The target is a Myb/SANT-like domain-containing protein from Hibiscus trionum; the chain modelled here may be one domain of it: MLATKLLTAEIRVNPHIESRVKLLKRQYNALSEMLNIGSGFGWNEEEKCLIAPKDVFDDWVRSRPTAAGLKNKSFLFFDDLVQIFEKERAT
The starting binder is a minibinder of 86 residues: SEEIIKKFFEVIDLLGSLVGWSPEEVEQSKEMATRHVKRVANSPKKLRRLIIMLRVVFPSILEEAGLSKEDRKEAIEKFLKIFGLQ

The two are predicted to dock like this:
């Protein structure tokens, strides 16, 4: 089999899952920044989501648009996100 | 192992049916899952990490597809049952 043909078939990978992993990594990085560096952000352990007054969140998002969708977003498996993406950052 | 690959296929079929993936997209997803599982088959730690990655990705894909909170909860329960992660 030609190397180009093999490479094309092999690289036609799972775009939905791979794309979603990349999105989740970006969302996790934004969450981590807000919780560890941002002022006025808290975490609701029961709902697995951010807590902040509207004006605090809006001011943050003005310079960090990747955070725009995070205010009311629940991360059911947040502990798994930490396990996966904190380990990946260490490498 | 074949048993783990079969479970990944079950989850991929479930995802495809819920979000309307084409047969080609489902097949590509299964081919990639097979390669990932075979690559880490010798390491229970790496295999567990791969399964946890899928566990994180699964609800995110369903949410993007517009499934209701209740439908997502039901689908997540099916996922956990497939892997015995209740």
């Amino acid at each position: 089999m030609l190397a180009t043909k093999l490479l094309t078939a092999e690289i036609r990978v799972n775009p939905h899952i791979e794309s979603r992993v990349k999105l989740l990594k970006r969302q996790y990085n934004a969450l981590s920044e807000m919780l560890n560096i941002g002022s006025g952000f808290g975490w609701n352990e029961e709902e697995k989501c951010l807590i902040a007054p509207k004006d605090v969140f809006d001011d943050w998002v003005r310079s960090r648009p990747t955070a725009a969708g995070l205010k009311n977003k629940s991360f059911l498996f947040f502990d798994d996100l930490v396990q996966i993406f904190e380990k990946e950052r260490a490498t | 192992s074949e048993e783990i690959i079969k479970k990944f296929f079950e989850v991929i079929d479930l995802l495809g049916s819920l979000v309307g993936w084409s047969p080609e997209e489902v097949e590509q997803s299964k081919e990639m899952a097979t390669r990932h599982v075979k690559r880490v088959a010798n390491s229970p730690k790496k295999l567990r990490r791969l399964i946890i990655m899928l566990r994180v990705v699964f609800p995110s894909i369903l949410e993007e597809a517009g499934l209701s909170k209740e439908d997502r909860k039901e689908a997540i329960e099916k996922f956990l049952k497939i892997f015995g992660l209740q």

The site on the target is built from two helical stretches, Ile17 to Leu24 and Asp80 to Phe85, and the loops beside them, including Arg12 to His16, Phe77 and Glu88. It mixes greasy side chains (Ile17, Leu24, Leu81, Ile84) with charged ones (Arg20, Asp80, Glu88). The starting binder covers it mostly with helix 3, helped by helix 2, by Trp21 in a loop and by Ile76 on helix 4. No affinity has been measured for any of these designs: structures and outcomes alike are computed.

The first variant carries p.Lys46Arg, on helix 3. As a result of p.Lys46Arg, predicted affinity toward the target is neither gained nor lost. Neither the old lysine nor the new arginine holds a steady contact with the target, and both are positively charged, which probably explains the flat result. Small changes appear elsewhere: the binder's Ile12 gains contact with the target's Ile17, while Met32 loses Val13. The starting design stays the reference.

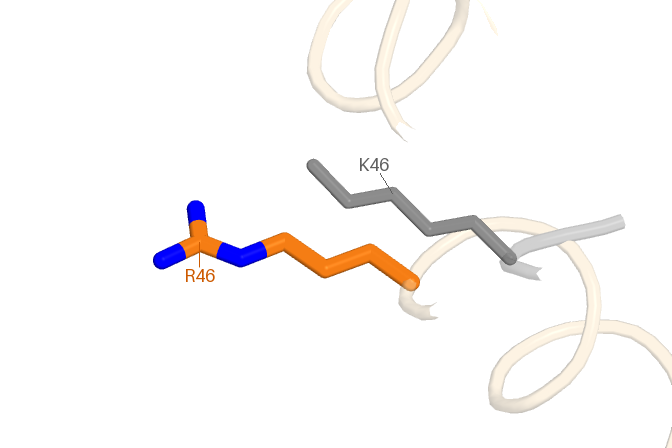
Close-up of p.Lys46Arg, with the old side chain gray and the new one orange; no target residue, which would be blue, is close enough to be drawn. In every panel, a dashed line is a polar contact in that particular model; only those that persist from model to model count as bonds in the text.

The next variant changes a different helix 3 residue, p.Arg55Lys. Per the model, p.Arg55Lys probably boosts affinity for the target. The original arginine lies against the target's Phe77 and forms a salt bridge with Asp80. Lysine keeps both and also packs against Asp80, so a retained positive charge plausibly suits this acidic spot. The contacts don't show clearly why lysine outdoes arginine. This variant becomes the best design so far.

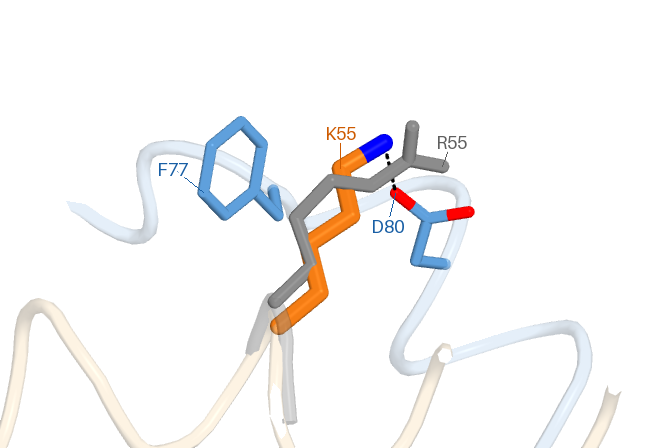
Close-up of p.Arg55Lys beside the target's Phe77 and Asp80.

On helix 2, a variant combines p.Glu25Lys + p.Gln28Met. The thing to know about p.Glu25Lys + p.Gln28Met is that it weakens the predicted interaction with the target. Glu25 starts with only a marginal contact to the target's Arg12, and Lys25 has none; residue 28 has no steady contact before or after. Lysine would place a positive charge near another, which may be unfavorable. The binder also shifts, and Trp21 loses His16, Met53 loses Ile84 and Val56 loses Asp80. The two replacements can't be separated, and the best design is unchanged.

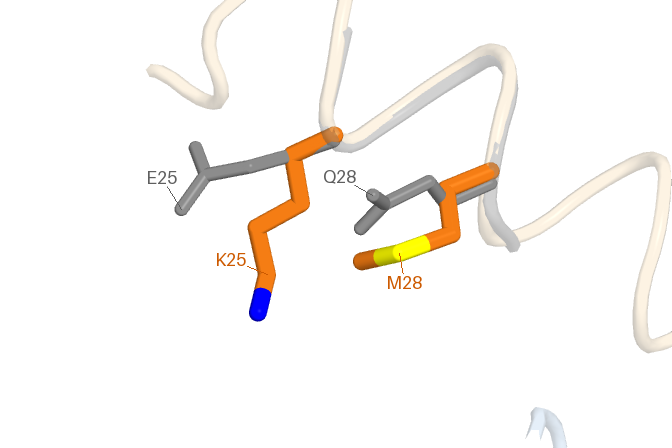
Close-up of p.Glu25Lys + p.Gln28Met, with the old binder laid onto the new pose; no target residue is close enough to be drawn.

The following variant joins helix 2 and helix 3 changes, p.Met32Glu + p.Ile52Leu. p.Met32Glu + p.Ile52Leu, applied to this binder, yields a looser predicted binder of the target. Met32 grazes the target's Glu18, and Glu32 loses even that; two acidic groups in the same neighborhood may repel. Leu52 still packs on Ile84 but no longer on Asp80. Ser60 swaps its packing on Arg20 for a hydrogen bond. Which replacement costs more is unresolved, and neither is carried forward.

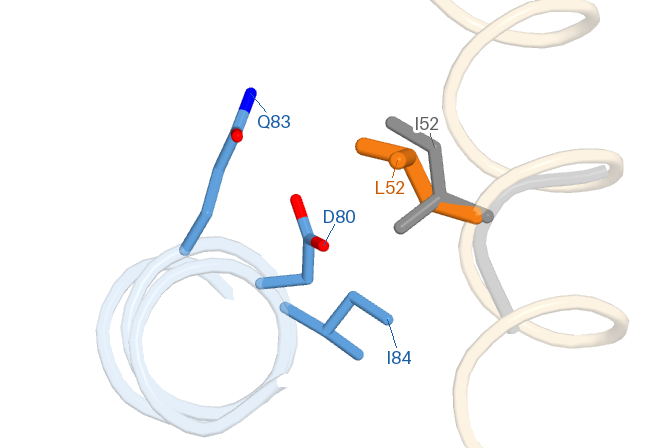
Close-up of p.Ile52Leu beside the target's Asp80, Gln83 and Ile84.

Three positions change in p.His36Val + p.Met53Trp + p.Val57Tyr. As a result of p.His36Val + p.Met53Trp + p.Val57Tyr, affinity toward the target is lost by a wide margin in the prediction. Beforehand, His36 on helix 2 lightly touches the target's Glu18, while on helix 3 Met53 packs on Val21 and Ile84, and Val57 on Arg20 and Val21. The model settles on no reliable placement for the variant, so its new contacts can't be read. Two large aromatic rings may be too bulky for space that held smaller side chains. The best design stands.

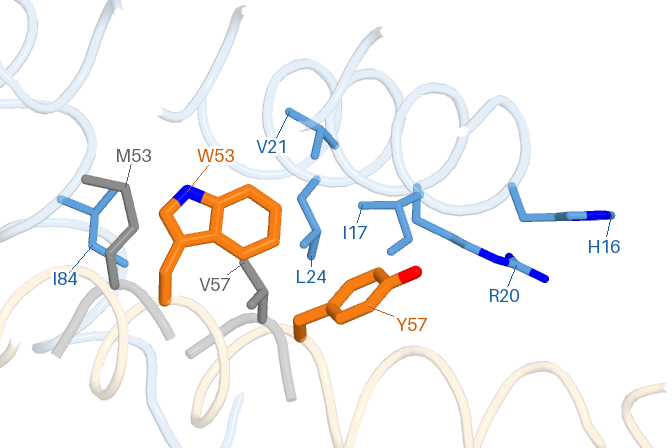
Close-up of p.Met53Trp and p.Val57Tyr beside the target's His16, Ile17, Arg20, Val21, Leu24 and Ile84.

Next come the loop and helix 4, with p.Trp21Ile + p.Ile76Phe. Per the model, p.Trp21Ile + p.Ile76Phe probably lowers affinity for the target, and greatly. Trp21 packs on the target's His16, and Ile76 on Phe77. The replaced binder has no dependable pose, so what the new side chains do is unknown. Isoleucine lacks the broad aromatic surface of tryptophan, a possible cause, but the pair can't be untangled. The earlier design is kept.

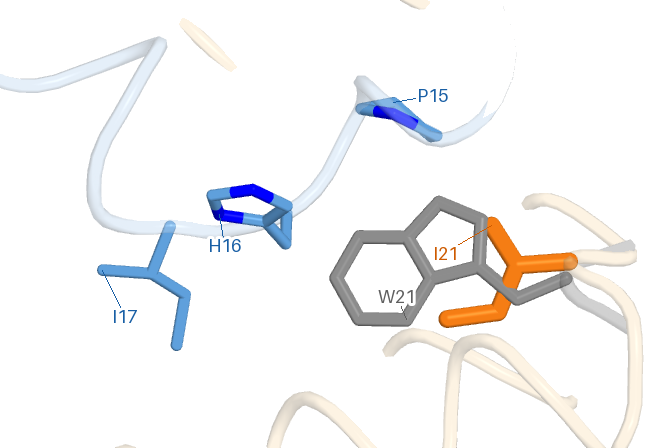
Close-up of p.Trp21Ile, with the variant laid onto the earlier design's pose, beside the target's Pro15, His16 and Ile17.

Helix 3 takes three replacements at once in p.Ile52Tyr + p.Leu54Asp + p.Lys55Tyr. The thing to know about p.Ile52Tyr + p.Leu54Asp + p.Lys55Tyr is that it severely weakens the predicted interaction with the target. Ile52 had packed on Asp80 and Ile84, Leu54 on Ile17, and Lys55 on Phe77 and Asp80, with a salt bridge to the latter. Tyrosine at 55 can't supply that positive charge, and this may contribute. The modelled complex is too uncertain to show replacement contacts. The best design doesn't change.

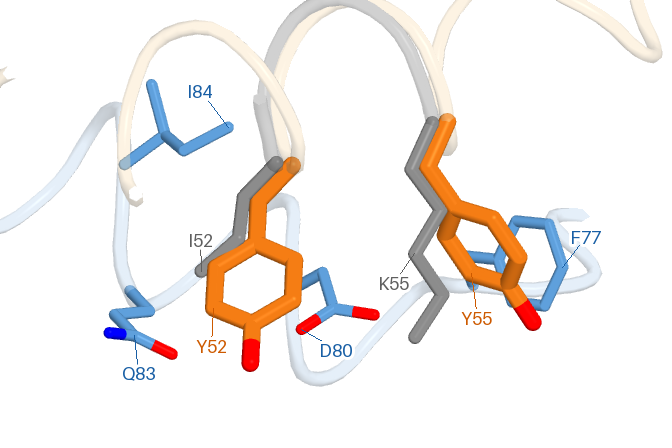
Close-up of p.Ile52Tyr and p.Lys55Tyr, with the variant laid onto the earlier design's pose, beside the target's Phe77, Asp80, Gln83 and Ile84.

Another variant carries p.Glu25Met + p.Met32Asp + p.Leu54Ile. p.Glu25Met + p.Met32Asp + p.Leu54Ile, applied to this binder, yields a looser predicted binder of the target. Met25 does gain packing on the target's Asn14 and Pro15, yet Asp32 finds no steady partner and Ile54 loses Ile17. The binder moves, costing Trp21 its contact with His16 and Glu63 its salt bridge with Lys73. An acidic residue at 32, near the target's Glu18, is again a plausible liability, though not an isolated one. The best design remains in place.

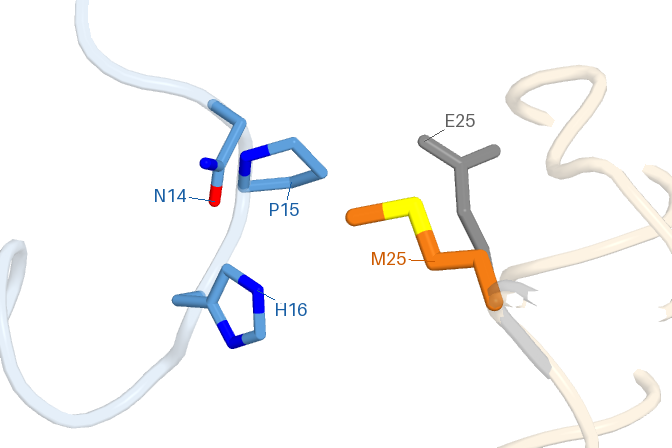
Close-up of p.Glu25Met, with the old binder laid onto the new pose, beside the target's Asn14, Pro15 and His16.

Helices 2 and 3 change together in p.Ser29Asn + p.Ile52Arg. As a result of p.Ser29Asn + p.Ile52Arg, predicted affinity toward the target is gained. Ser29 has no steady contact, whereas the Asn29 side chain hydrogen-bonds to the backbone of the target's Pro15 and Ile17 and packs on Ile17. Arg52 keeps Asp80 and Ile84, adds Gln83 and forms a salt bridge with Asp80; opposite charges there probably help. Trp21 loses His16 and Arg49 loses a salt bridge with Glu88. Credit belongs to the pair, which is carried forward as the new best design.

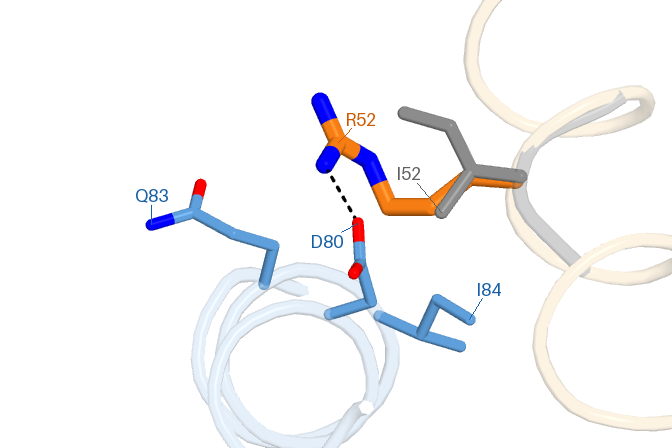
Close-up of p.Ile52Arg beside the target's Asp80, Gln83 and Ile84.

The middle of helix 3 changes in p.Met53Thr + p.Lys55Phe + p.Val56Asn. Per the model, p.Met53Thr + p.Lys55Phe + p.Val56Asn probably lowers affinity for the target by a large amount. Met53 packs on Ile84; Lys55 meets Phe77 and pairs with Asp80; Val56 touches Leu24, Asp80, Leu81 and Ile84. No trustworthy pose shows what follows. Asparagine is polar where valine faces mostly greasy residues, a likely but unproven part of the loss. The best design is retained.

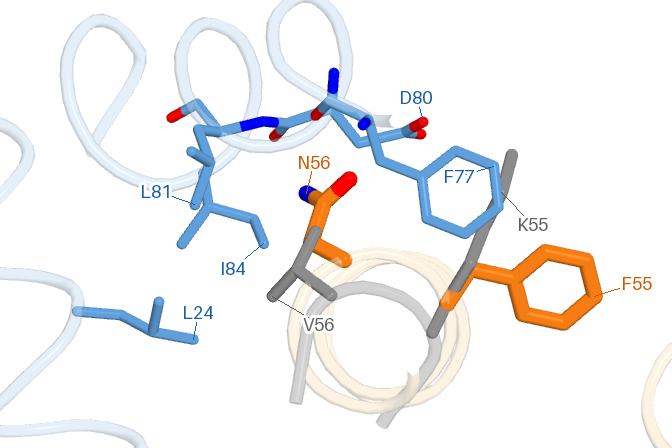
Close-up of p.Val56Asn and p.Lys55Phe, with the variant laid onto the earlier design's pose, beside the target's Leu24, Phe77, Asp80, Leu81 and Ile84.

Three helices are involved in p.Met32Ser + p.Lys55Arg + p.Lys69Glu. The thing to know about p.Met32Ser + p.Lys55Arg + p.Lys69Glu is that it weakens the predicted interaction with the target. Ser32 trades Met32's packing on Ile17 and Glu18 for a hydrogen bond to Glu18, and its small size may leave greasy surface uncovered. Arg55 drops the contacts to Phe77 and Asp80 that lysine makes. Residue 69, on helix 4, has no steady contact in the variant. Arg49 also loses its hydrogen bond to the backbone of Ile84. These effects are confounded, and the best design stays.

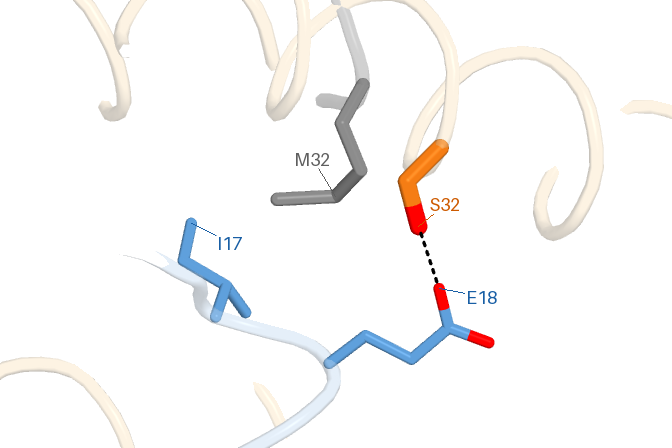
Close-up of p.Met32Ser beside the target's Ile17 and Glu18.

The next combination is p.Leu15Ile + p.Glu64Leu + p.Lys69Glu. p.Leu15Ile + p.Glu64Leu + p.Lys69Glu, applied to this binder, yields a looser predicted binder of the target. At the end of helix 3, Glu64 packs on Val13 and Arg20 and makes a salt bridge with Arg20. Leu64 touches Ile11, Arg20 and Leu23 instead but can't form that bridge, a probable cost. Residue 15, on helix 1, only grazes Ile17 either way, and residue 69 has little to lose. Ser60 loses its contacts with Arg20. Nothing is carried forward.

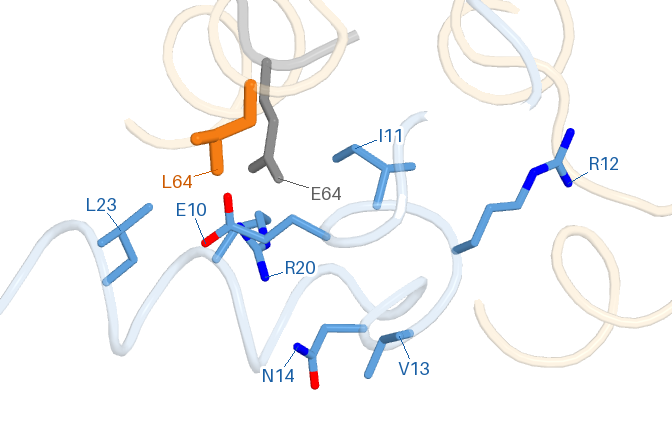
Close-up of p.Glu64Leu beside the target's Glu10, Ile11, Arg12, Val13, Asn14, Arg20 and Leu23.

Three side chains shrink or change charge in p.Gln28Asp + p.Pro59Gly + p.Ile76Ala. As a result of p.Gln28Asp + p.Pro59Gly + p.Ile76Ala, affinity toward the target is neither gained nor lost in the prediction. Gln28 had grazed His16, while Pro59 and Ile76 both packed on Phe77; all three contacts vanish. The pose shifts, and Met53 reaches Phe85, Val56 reaches Phe77 and Ile61 reaches Val13. These new greasy contacts may offset the losses. The best design is still the one with Asn29, Arg52 and Lys55.

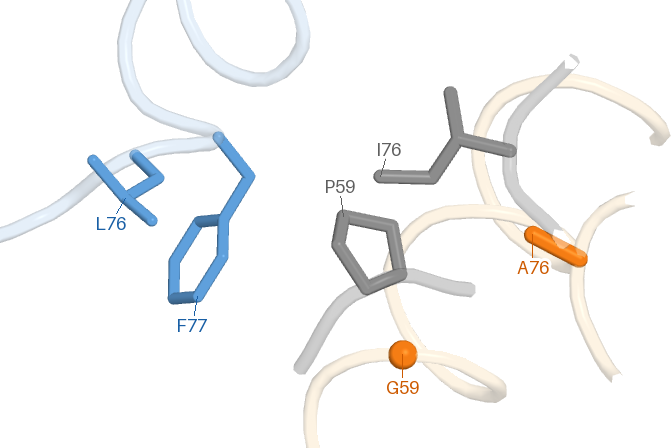
Close-up of p.Ile76Ala and p.Pro59Gly beside the target's Leu76 and Phe77.

Helix 3 is changed again in p.Val57Ala + p.Pro59Met + p.Glu64Asp. Per the model, p.Val57Ala + p.Pro59Met + p.Glu64Asp probably boosts affinity for the target. Ala57 keeps Arg20 but loses Val21, Met59 still packs on Phe77, and Asp64 retains the salt bridge with Arg20 while giving up Val13. Preserving that charge pair probably matters, but the direct contacts don't account for a gain. Elsewhere Lys45 reaches Thr91 and Arg49 packs on Glu88, while Lys55 keeps only its salt bridge. The trio is carried forward together as the new best design.

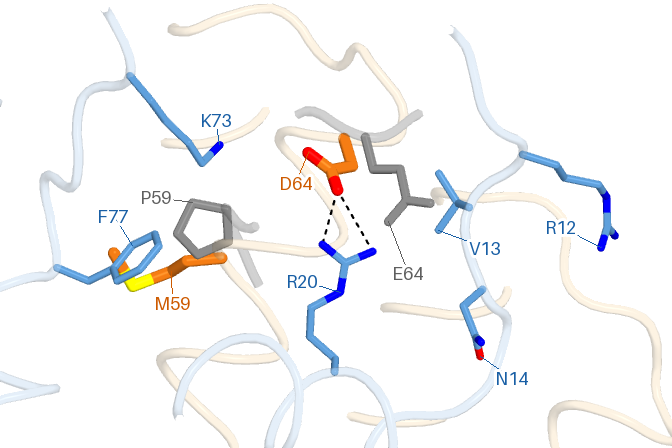
Close-up of p.Glu64Asp and p.Pro59Met beside the target's Arg12, Val13, Asn14, Arg20, Lys73 and Phe77.

A single replacement, p.Val56Phe, tests the center of helix 3. The thing to know about p.Val56Phe is that it greatly weakens the predicted interaction with the target. Val56 touches Leu24, Phe77, Asp80, Leu81 and Ile84; Phe56 keeps Phe77, Asp80 and Ile84 but loses both leucines. The larger ring probably fits poorly here. Arg49 loses its hydrogen bond to the backbone of Ile84, and Arg52 its packing on Asp80. With no other edit present, the loss belongs to this replacement, and valine stays.

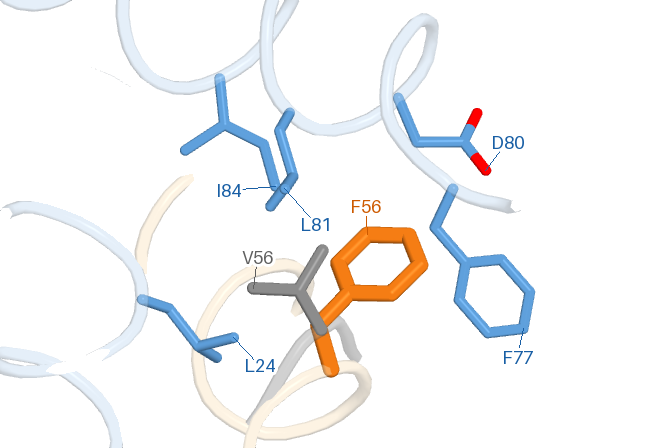
Close-up of p.Val56Phe beside the target's Leu24, Phe77, Asp80, Leu81 and Ile84.

The charged side of helix 3 changes in p.Arg52Pro + p.Lys55Asp + p.Ile61Ala. p.Arg52Pro + p.Lys55Asp + p.Ile61Ala, applied to this binder, yields a far looser predicted binder of the target. Arg52 makes salt bridges with Asp80 and Glu88, Lys55 another with Asp80, and Ile61 packs on Ile17 and Arg20. The variant gives no pose firm enough to read. Removing two positive charges that face acidic residues is a likely contributor, though the three edits remain entangled. The best design is kept.

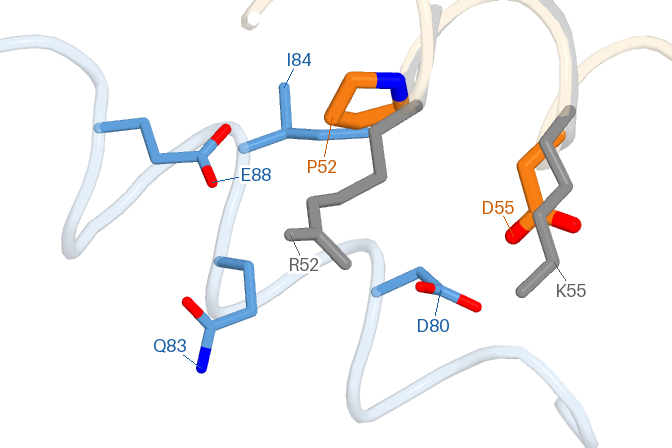
Close-up of p.Arg52Pro and p.Lys55Asp, with the variant laid onto the earlier design's pose, beside the target's Asp80, Gln83, Ile84 and Glu88.

Another single replacement on helix 3 is p.Arg49His. As a result of p.Arg49His, predicted affinity toward the target is lost. Arg49 hydrogen-bonds to the backbone of Ile84 and packs on Glu88. His49 packs on both and gains a hydrogen bond to Glu88, but the bond to the Ile84 backbone goes, and so does the salt bridge between Arg52 and Glu88. Histidine is shorter and usually less positively charged, which may explain the drop. Arginine stays.

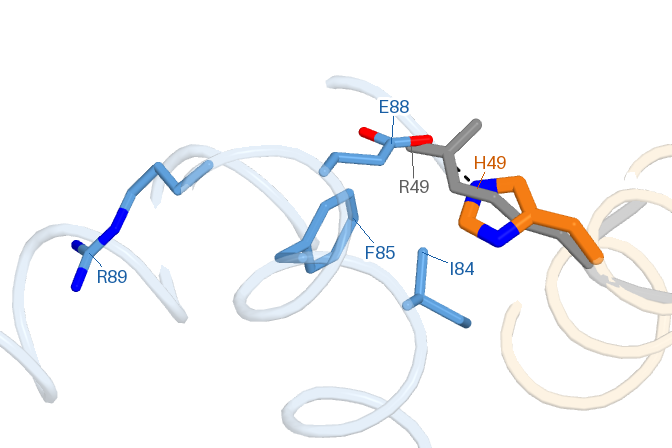
Close-up of p.Arg49His beside the target's Ile84, Phe85, Glu88 and Arg89.

The overall best design therefore carries p.Ser29Asn + p.Ile52Arg + p.Arg55Lys + p.Val57Ala + p.Pro59Met + p.Glu64Asp, and it is predicted to bind far better than the start: SEEIIKKFFEVIDLLGSLVGWSPEEVEQNKEMATRHVKRVANSPKKLRRLIRMLKVAFMSILEDAGLSKEDRKEAIEKFLKIFGLQ

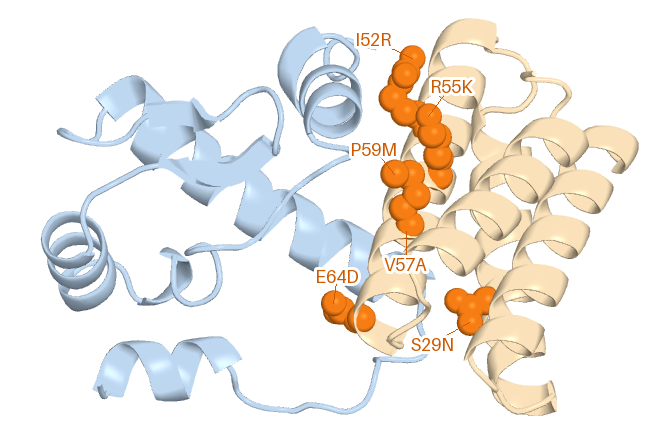
The whole final complex, with the target pale blue, the binder pale orange and the side chains that differ from the start shown as orange spheres.

For this target, the predictions favor a binder whose helix 3 carries most of the interface. Its positions 52 and 55 favor positive side chains facing the target's Asp80, with Glu88 also within reach of Arg52. Lysine at 55 has the clearest support, since it is preferred over arginine when changed alone. Position 49 favors arginine, and position 56 a compact, greasy valine; phenylalanine there is a clear thing to avoid. Position 64 favors an acid that pairs with the target's Arg20, with aspartate arriving as part of a successful trio.

Other lessons are more tentative because edits came together. Asn29 comes with a gain and with hydrogen bonds to the target's backbone. Met32 outlasts glutamate, aspartate and serine, so a greasy side chain looks preferable near Ile17 and Glu18. Trp21, Met53, Leu54 and Ile61 are also best left alone for now, as every combination that changes them is predicted to be worse. Alanine at 57 and methionine at 59 are accepted within the same successful trio, while bulky tyrosine at 57 appears only in a large loss. Position 76 looks less strict: alanine appears in a neutral combination, phenylalanine in a poor one.